Side-chain changes in a minibinder against a Streptomycetaceae secreted protein

The starting design is a 64-residue minibinder that lays one of its strands along a strand of its target, a secreted protein from Streptomycetaceae. Every structure and binding outcome here comes from prediction, not measurement.

Target sequence: MRRTERTLAVTALTACALIGVATGPAAASGDVLLPHPGPEGLVWVEEWTGDGGVASGGAWEKLPTVLTVACEGGGDVRVTMSQESEVAAFTVDCPAGEAAVGSVTMDPGVVRSGSFVIGVDASADTIRWALTVTQPES

Starting design: SNREKLEELLEFLEENGYMKEDGFKVKFLKFRDRKTGLVISAPPEEIDYIDEDKYEFIAVLVTN

In the binder's third strand, Ile58, Val60 and Val62 pair their backbones with target Gly57, Ala55 and Gly53, while binder Leu61 rests against target Val45 and Trp48. The binder's helix brings Leu9, Phe12 and Leu13 onto the surface around target Ala55 and Val117, with binder Tyr18 nearby in a loop. From the binder's first two strands, Lys27 meets target Trp48, Lys30 forms a salt bridge with target Glu46, and Arg32, Leu38 and Val39 engage the target loop from His36 to Gly41.

Each trial mutates the best design so far, called the template, and is compared with it. Mutated residues always belong to the binder.

1. With phenylalanine 28 to alanine and valine 60 to alanine, predicted affinity comes out about even with the template. Position 28 loses a marginal touch on target Trp48. Ala60 stops packing against target Ala55 but keeps the backbone hydrogen bond to it. The binder shifts, and its Tyr18 leaves target Gly53. Neither trimmed side chain seems essential here.

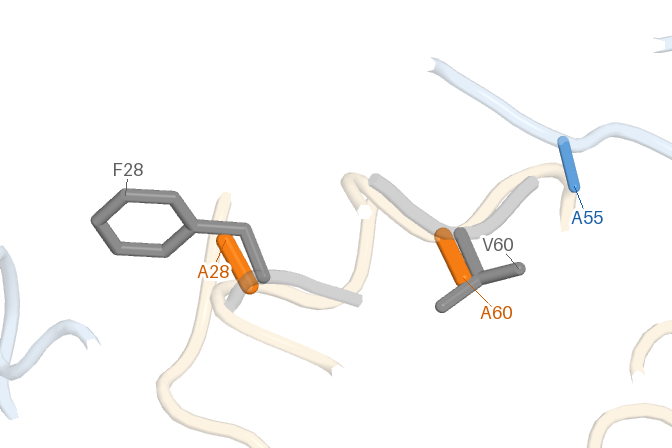
Valine 60 to alanine and phenylalanine 28 to alanine with target Ala55, the old binder overlaid on the new pose (old side chains gray, new ones orange, target residues blue). These views use one predicted model apiece and draw its polar contacts as dashes; the discussion ignores those that don't recur across predictions.

2. Tyrosine 18 to phenylalanine is predicted to bind the target much as the template does. Removing the hydroxyl ends a hydrogen bond to the backbone of target Gly52, and packing on Gly52 and Gly53 also goes. The ring still covers target Val117 and Gly119, so the hydrogen bond apparently adds little.

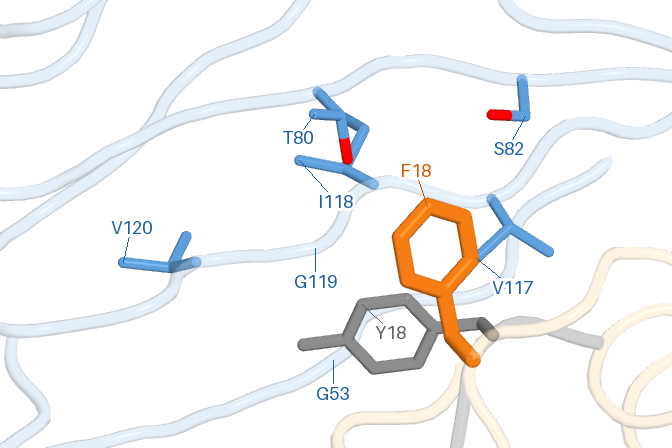
Tyrosine 18 to phenylalanine, with target residues including Gly53, Val117 and Gly119.

3. For lysine 30 to tyrosine, the prediction flags a large affinity gain. Lys30, in the first strand, pairs with target Glu46 and hydrogen-bonds to the backbone of target Trp44. Tyr30 trades both for packing against target Val45, while binder Val60 and Leu61 lose their packing on target Ala55 and Val45, respectively. Covering nonpolar surface with tyrosine may be worth more than polar bonds that compete with water. This variant becomes the template.

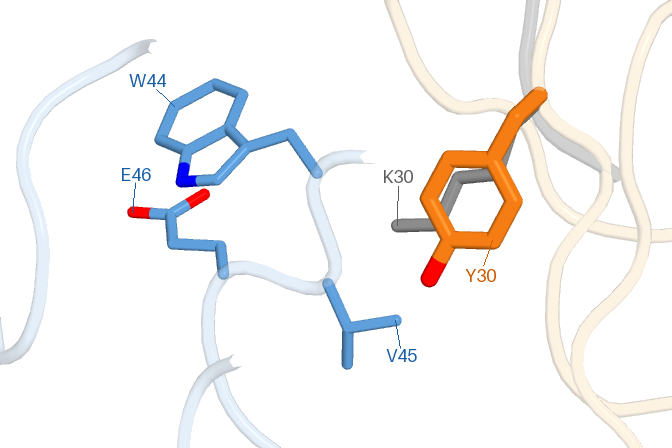
Lysine 30 to tyrosine, with target Trp44, Val45 and Glu46.

4. The computed affinity of the lysine 27 to methionine variant comes out roughly level with the template. Both long side chains lie against target Trp48, and binder Thr63 gains a hydrogen bond to the backbone of target Asp51. The lysine's charge appears dispensable, but the template stays as it is.

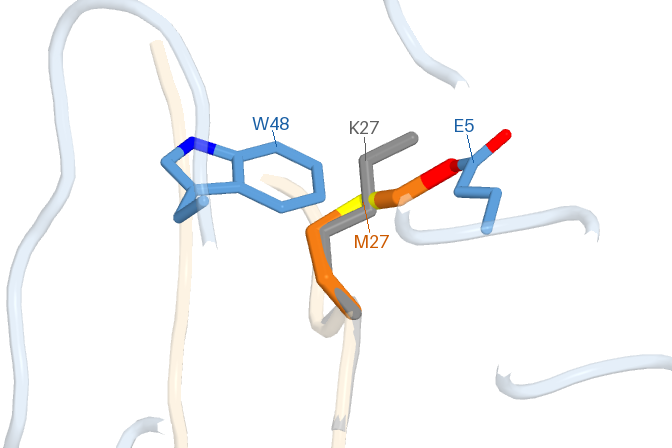
Lysine 27 to methionine, with target Glu5 and Trp48, the old binder overlaid on the new pose.

5. Tyrosine 30 to phenylalanine, together with valine 39 to alanine, is predicted to bind far more loosely. Phe30 leaves target Val45 and only grazes Trp44. Ala39 keeps its backbone hydrogen bond to target His36 and meets Trp44, while binder Leu38 loses target Pro39. The cost could lie in the missing hydroxyl, the smaller residue at 39, or both.

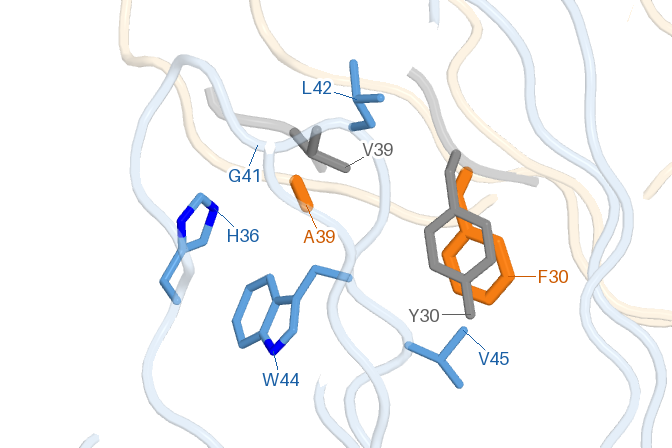
Valine 39 to alanine and tyrosine 30 to phenylalanine, with target residues including His36, Trp44 and Val45.

6. Threonine 63 to tryptophan is flagged as a predicted affinity loss. Near the end of the third strand, either residue contacts target Trp48, and binder Tyr18 adds a contact with target Gly119. The larger side chain finds no new partner, though the contacts do not explain why it does worse.

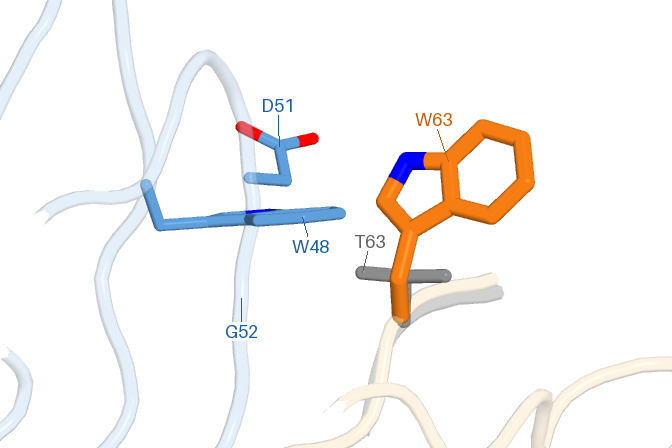
Threonine 63 to tryptophan, with target Trp48, Asp51 and Gly52.

7. Tyrosine 18 to phenylalanine, now on the Tyr30 template, comes out about even in modelled affinity. The ring keeps target Gly53 and exchanges Val117 for Gly52 and Gly119, while binder Leu61 regains target Val45. This glycine-rich surface seems to accept either ring.

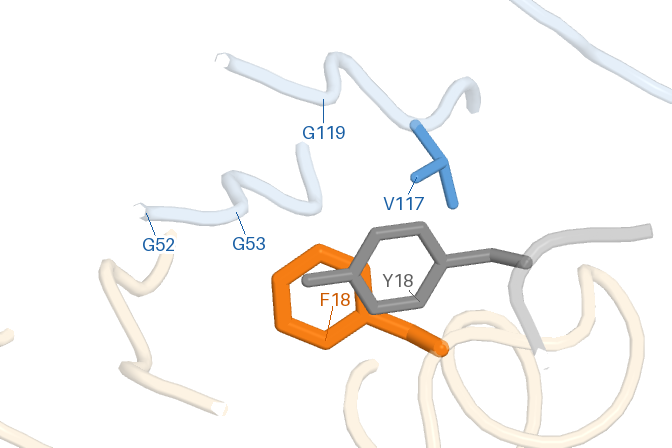
Tyrosine 18 to phenylalanine, with target Gly52, Gly53, Val117 and Gly119.

8. With isoleucine 58 to valine and alanine 59 to leucine, the design is expected to bind much more loosely. Val58 preserves the pairing with target Gly57, and Leu59 reaches beyond target Ser56 to Val43 and Val54. Elsewhere, binder Leu38 comes away from target Gly38 and Pro39. That loss at the loop may outweigh the added packing, but neither mutation can be blamed alone.

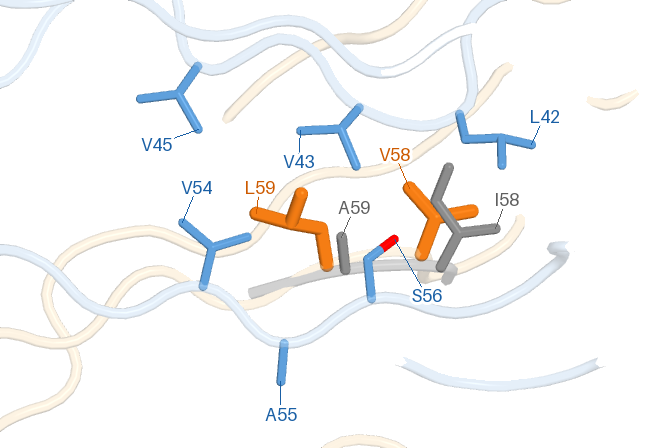
Isoleucine 58 to valine and alanine 59 to leucine, with target residues including Val43, Val54 and Ser56.

9. For leucine 61 to threonine, the prediction signals a large affinity loss. Leu61 sits in the paired strand against target Trp48, whereas the variant cannot be placed reliably on the target. With no new contacts to inspect, we can only infer that a short, polar, beta-branched residue is a poor substitute for leucine's shape.

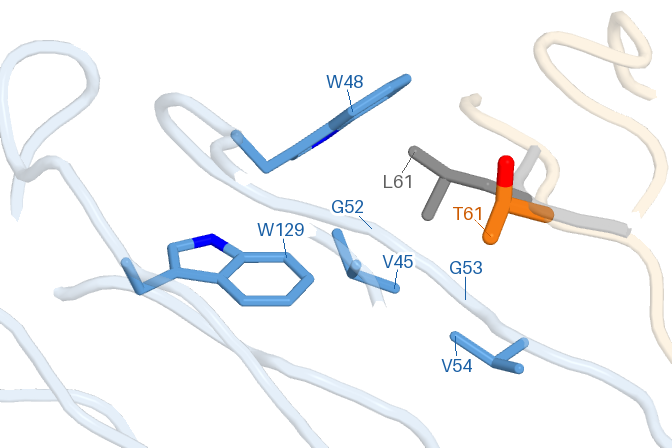
Leucine 61 to threonine, with target residues including Val45, Trp48, Val54 and Trp129.

10. The predicted affinity of the lysine 27 to arginine variant comes out ahead. Both residues lie against target Trp48, and no other contact changes. Arginine ends in a flat guanidinium group, which may suit the face of an indole ring better than the tip of lysine or methionine does. Arg27 joins Tyr30 in the template.

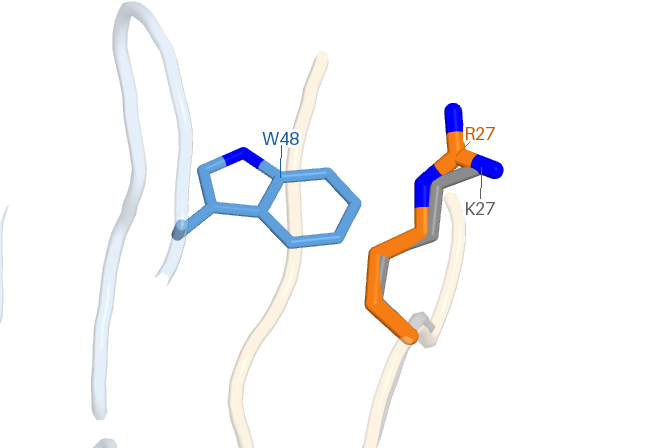
Lysine 27 to arginine, with target Trp48.

11. Serine 41 to asparagine, paired with valine 62 to glutamine, is modelled to bind far more loosely. Position 41 goes from no stable contact to brushing target Leu8, and Gln62 keeps valine's backbone bond and packing with target Gly53. The binder moves, however: its Phe12 loses target Val117, and its Tyr18 exchanges contacts at target Gly52 and Gly53 for Gln83 and Val117. This rearrangement may be the cost, whichever mutation drives it.

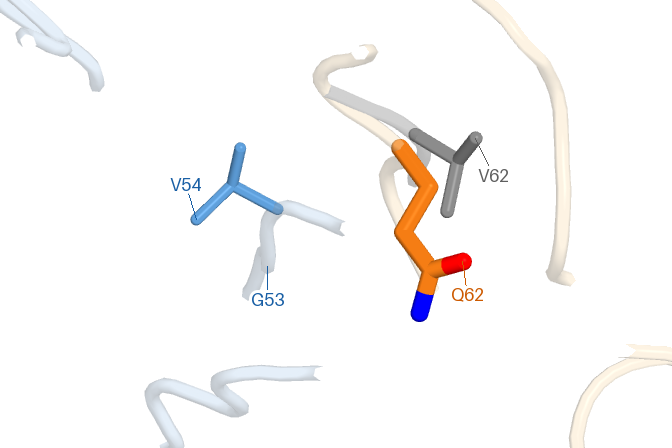
Valine 62 to glutamine, with target Gly53 and Val54.

12. Leucine 61 to isoleucine is flagged for a large drop in predicted affinity. Ile61 keeps target Trp48 and adds Val45, Val54 and Trp129, so a shortage of contacts is not the explanation. The two residues are equal in size and both nonpolar, which suggests that the position of the branch matters. Touching more residues need not mean fitting better.

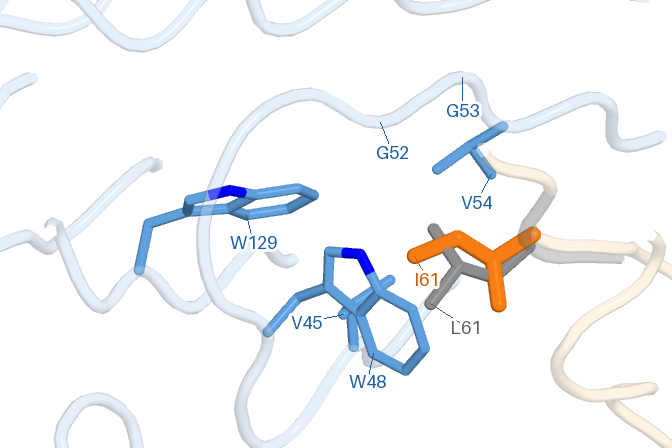
Leucine 61 to isoleucine, with target residues including Val45, Trp48, Val54 and Trp129.

13. Leucine 61 to histidine comes out far behind the template in computed affinity. His61 retains target Trp48 and adds Val54, while binder Arg32 loses its hydrogen bond to the backbone of target Pro39. Taken with threonine and isoleucine, this polar ring suggests that the site needs leucine's particular nonpolar shape.

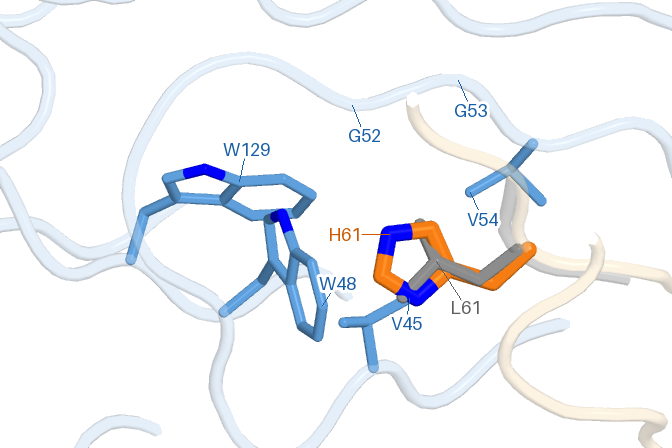
Leucine 61 to histidine, with target residues including Val45, Trp48, Val54 and Trp129.

14. Leucine 13 to aspartate is predicted to bind about as well as the template. Leu13 packs from the helix onto target Ala55 and Val117, which Asp13 only skims. Binder Val39 picks up target Leu42, and binder Tyr18 loses its hydrogen bond to target Gly53. A charge beside nonpolar surface is often costly, so position 13 probably carries little of the interface.

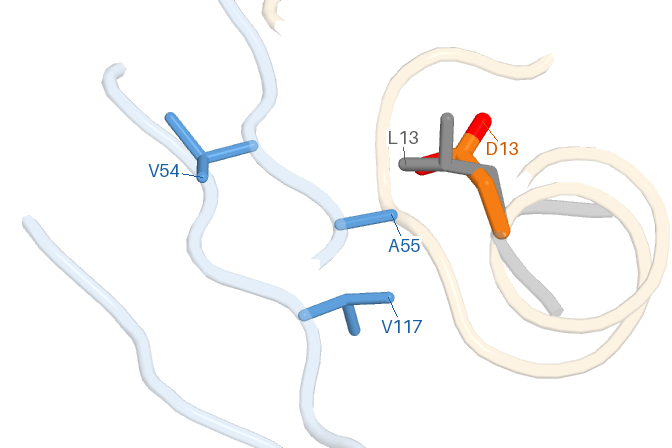
Leucine 13 to aspartate, with target Val54, Ala55 and Val117.

15. For arginine 27 to lysine with valine 62 to leucine, the prediction points to an affinity loss. Lys27 scarcely reaches target Trp48, while Leu62 keeps target Gly53 and adds Val54. The pose changes, taking binder Tyr18 off target Gly52 and Gly53. Undoing the gain of trial 10 could account for the result, so the effect of Leu62 itself remains uncertain.

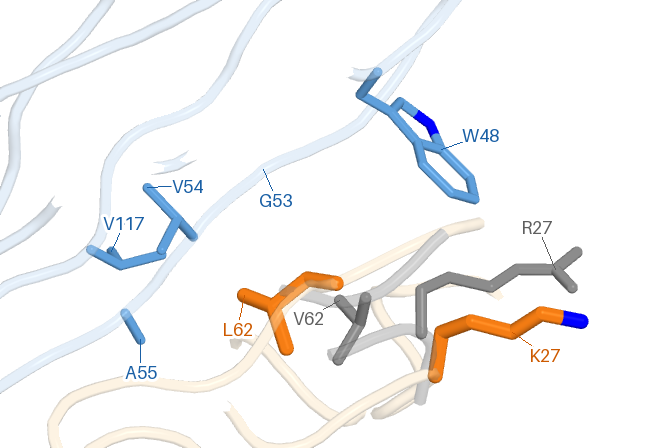
Valine 62 to leucine and arginine 27 to lysine, with target residues including Trp48, Gly53 and Val54.

16. Tyrosine 18 to phenylalanine, on the template carrying Arg27, comes out about level in predicted affinity. The hydrogen bond to the backbone of target Gly53 disappears, but the ring stays over Gly52 and Gly53 and extends to Gly119. As on the earlier templates, the hydroxyl looks optional.

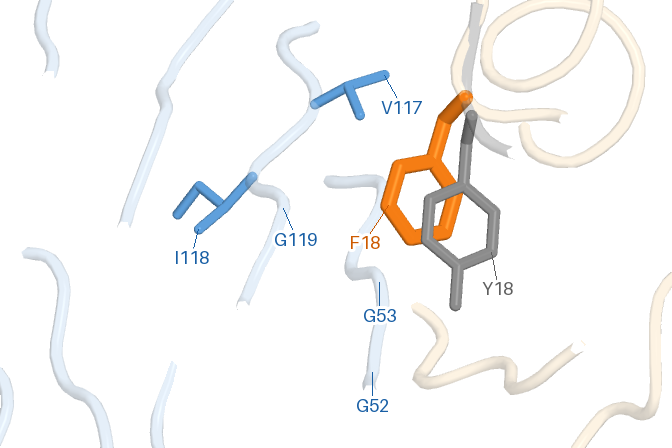
Tyrosine 18 to phenylalanine, with target residues including Gly52, Gly53 and Gly119.

17. With leucine 9 to phenylalanine and valine 39 to isoleucine, the design is predicted to bind more tightly. Phe9, in the helix, covers target Ala55 and Ser56 as leucine does. Ile39, in the second strand, keeps the backbone hydrogen bond to target His36 and adds packing against His36, Gly41, Val43 and Trp44. Binder Ile58 also gains a hydrogen bond to target Ser56, and binder Val60 settles against target Ala55. The fuller packing at 39 is a plausible contributor, but neither mutation is tested alone. Both enter the template.

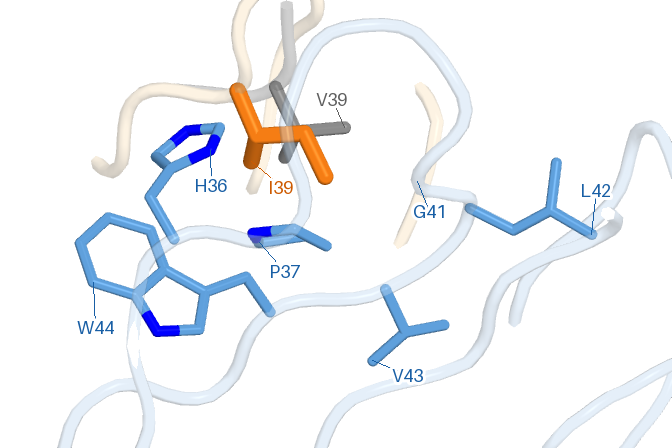
Valine 39 to isoleucine, with target residues including His36, Gly41, Val43 and Trp44.

18. Phenylalanine 12 to threonine with alanine 59 to glutamine registers as little change in predicted affinity. Thr12 loses target Gln83 and keeps only faint contact with Ser115, Phe116 and Val117. Gln59 adds target Val43 and Val54 and a hydrogen bond to the Trp44 backbone, while binder Tyr30 moves from target Val45 to Trp44. A loss and a gain may cancel, or both mutations may be nearly neutral.

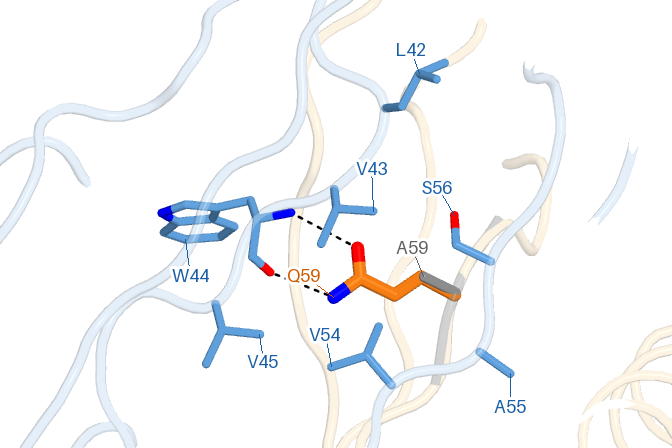
Alanine 59 to glutamine, with target residues including Val43, Trp44, Val54 and Ser56, the old binder overlaid on the new pose.

19. The modelled affinity of the threonine 36 to tryptophan variant comes out far behind. Thr36 lies in a binder loop and only brushes target Pro39, yet the variant has no dependable bound arrangement. So light a contact does not explain the loss; the bulky ring may disturb the binder's own loop.

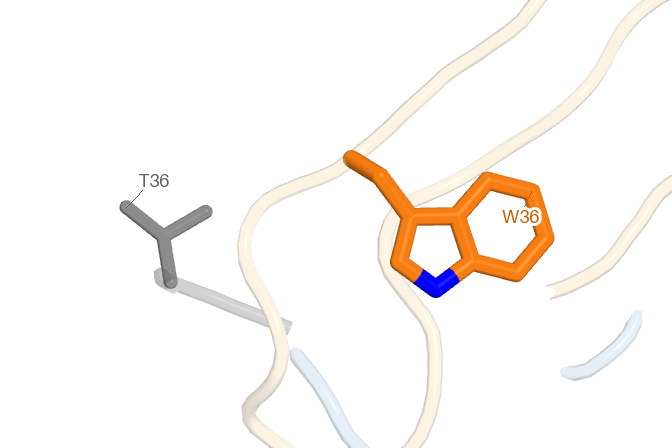
Threonine 36 to tryptophan, overlaid on the template's pose, with no target residue near enough to draw.

The best design overall is the template from trial 17, which carries Phe9, Arg27, Tyr30 and Ile39 and is predicted to bind far better than the starting design.

Final design: SNREKLEEFLEFLEENGYMKEDGFKVRFLYFRDRKTGLIISAPPEEIDYIDEDKYEFIAVLVTN

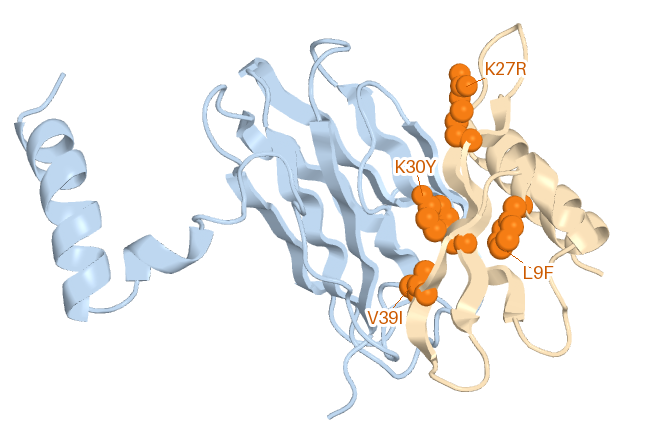
The final complex, with the target pale blue, the binder pale orange and the side chains that differ from the start as orange spheres.

Against this target, the predictions favor a binder whose residues 58 to 62 pair with the target strand from Gly53 to Gly57, with leucine at binder position 61 facing target Trp48. They also favor arginine at 27 against that same tryptophan, and tyrosine at 30 against target Val45, even at the price of a salt bridge. Larger nonpolar residues at binder positions 9 and 39 are favored as a pair: phenylalanine over target Ala55 and Ser56, and isoleucine between target His36 and Trp44. Binder Arg32 and Leu38 hold the neighboring target loop, though neither is tested by mutation.

The predictions leave more freedom elsewhere on the binder. Position 18 takes tyrosine or phenylalanine, position 13 tolerates aspartate, and positions 28 and 60 accept alanine together. They argue against threonine, isoleucine or histidine at 61, and against tryptophan at 36 or 63. They also disfavor Phe30 with Ala39, Val58 with Leu59, Asn41 with Gln62, and Lys27 with Leu62, each judged as a pair. Overall, they reward side chains of a suitable shape more reliably than added bulk or extra contacts.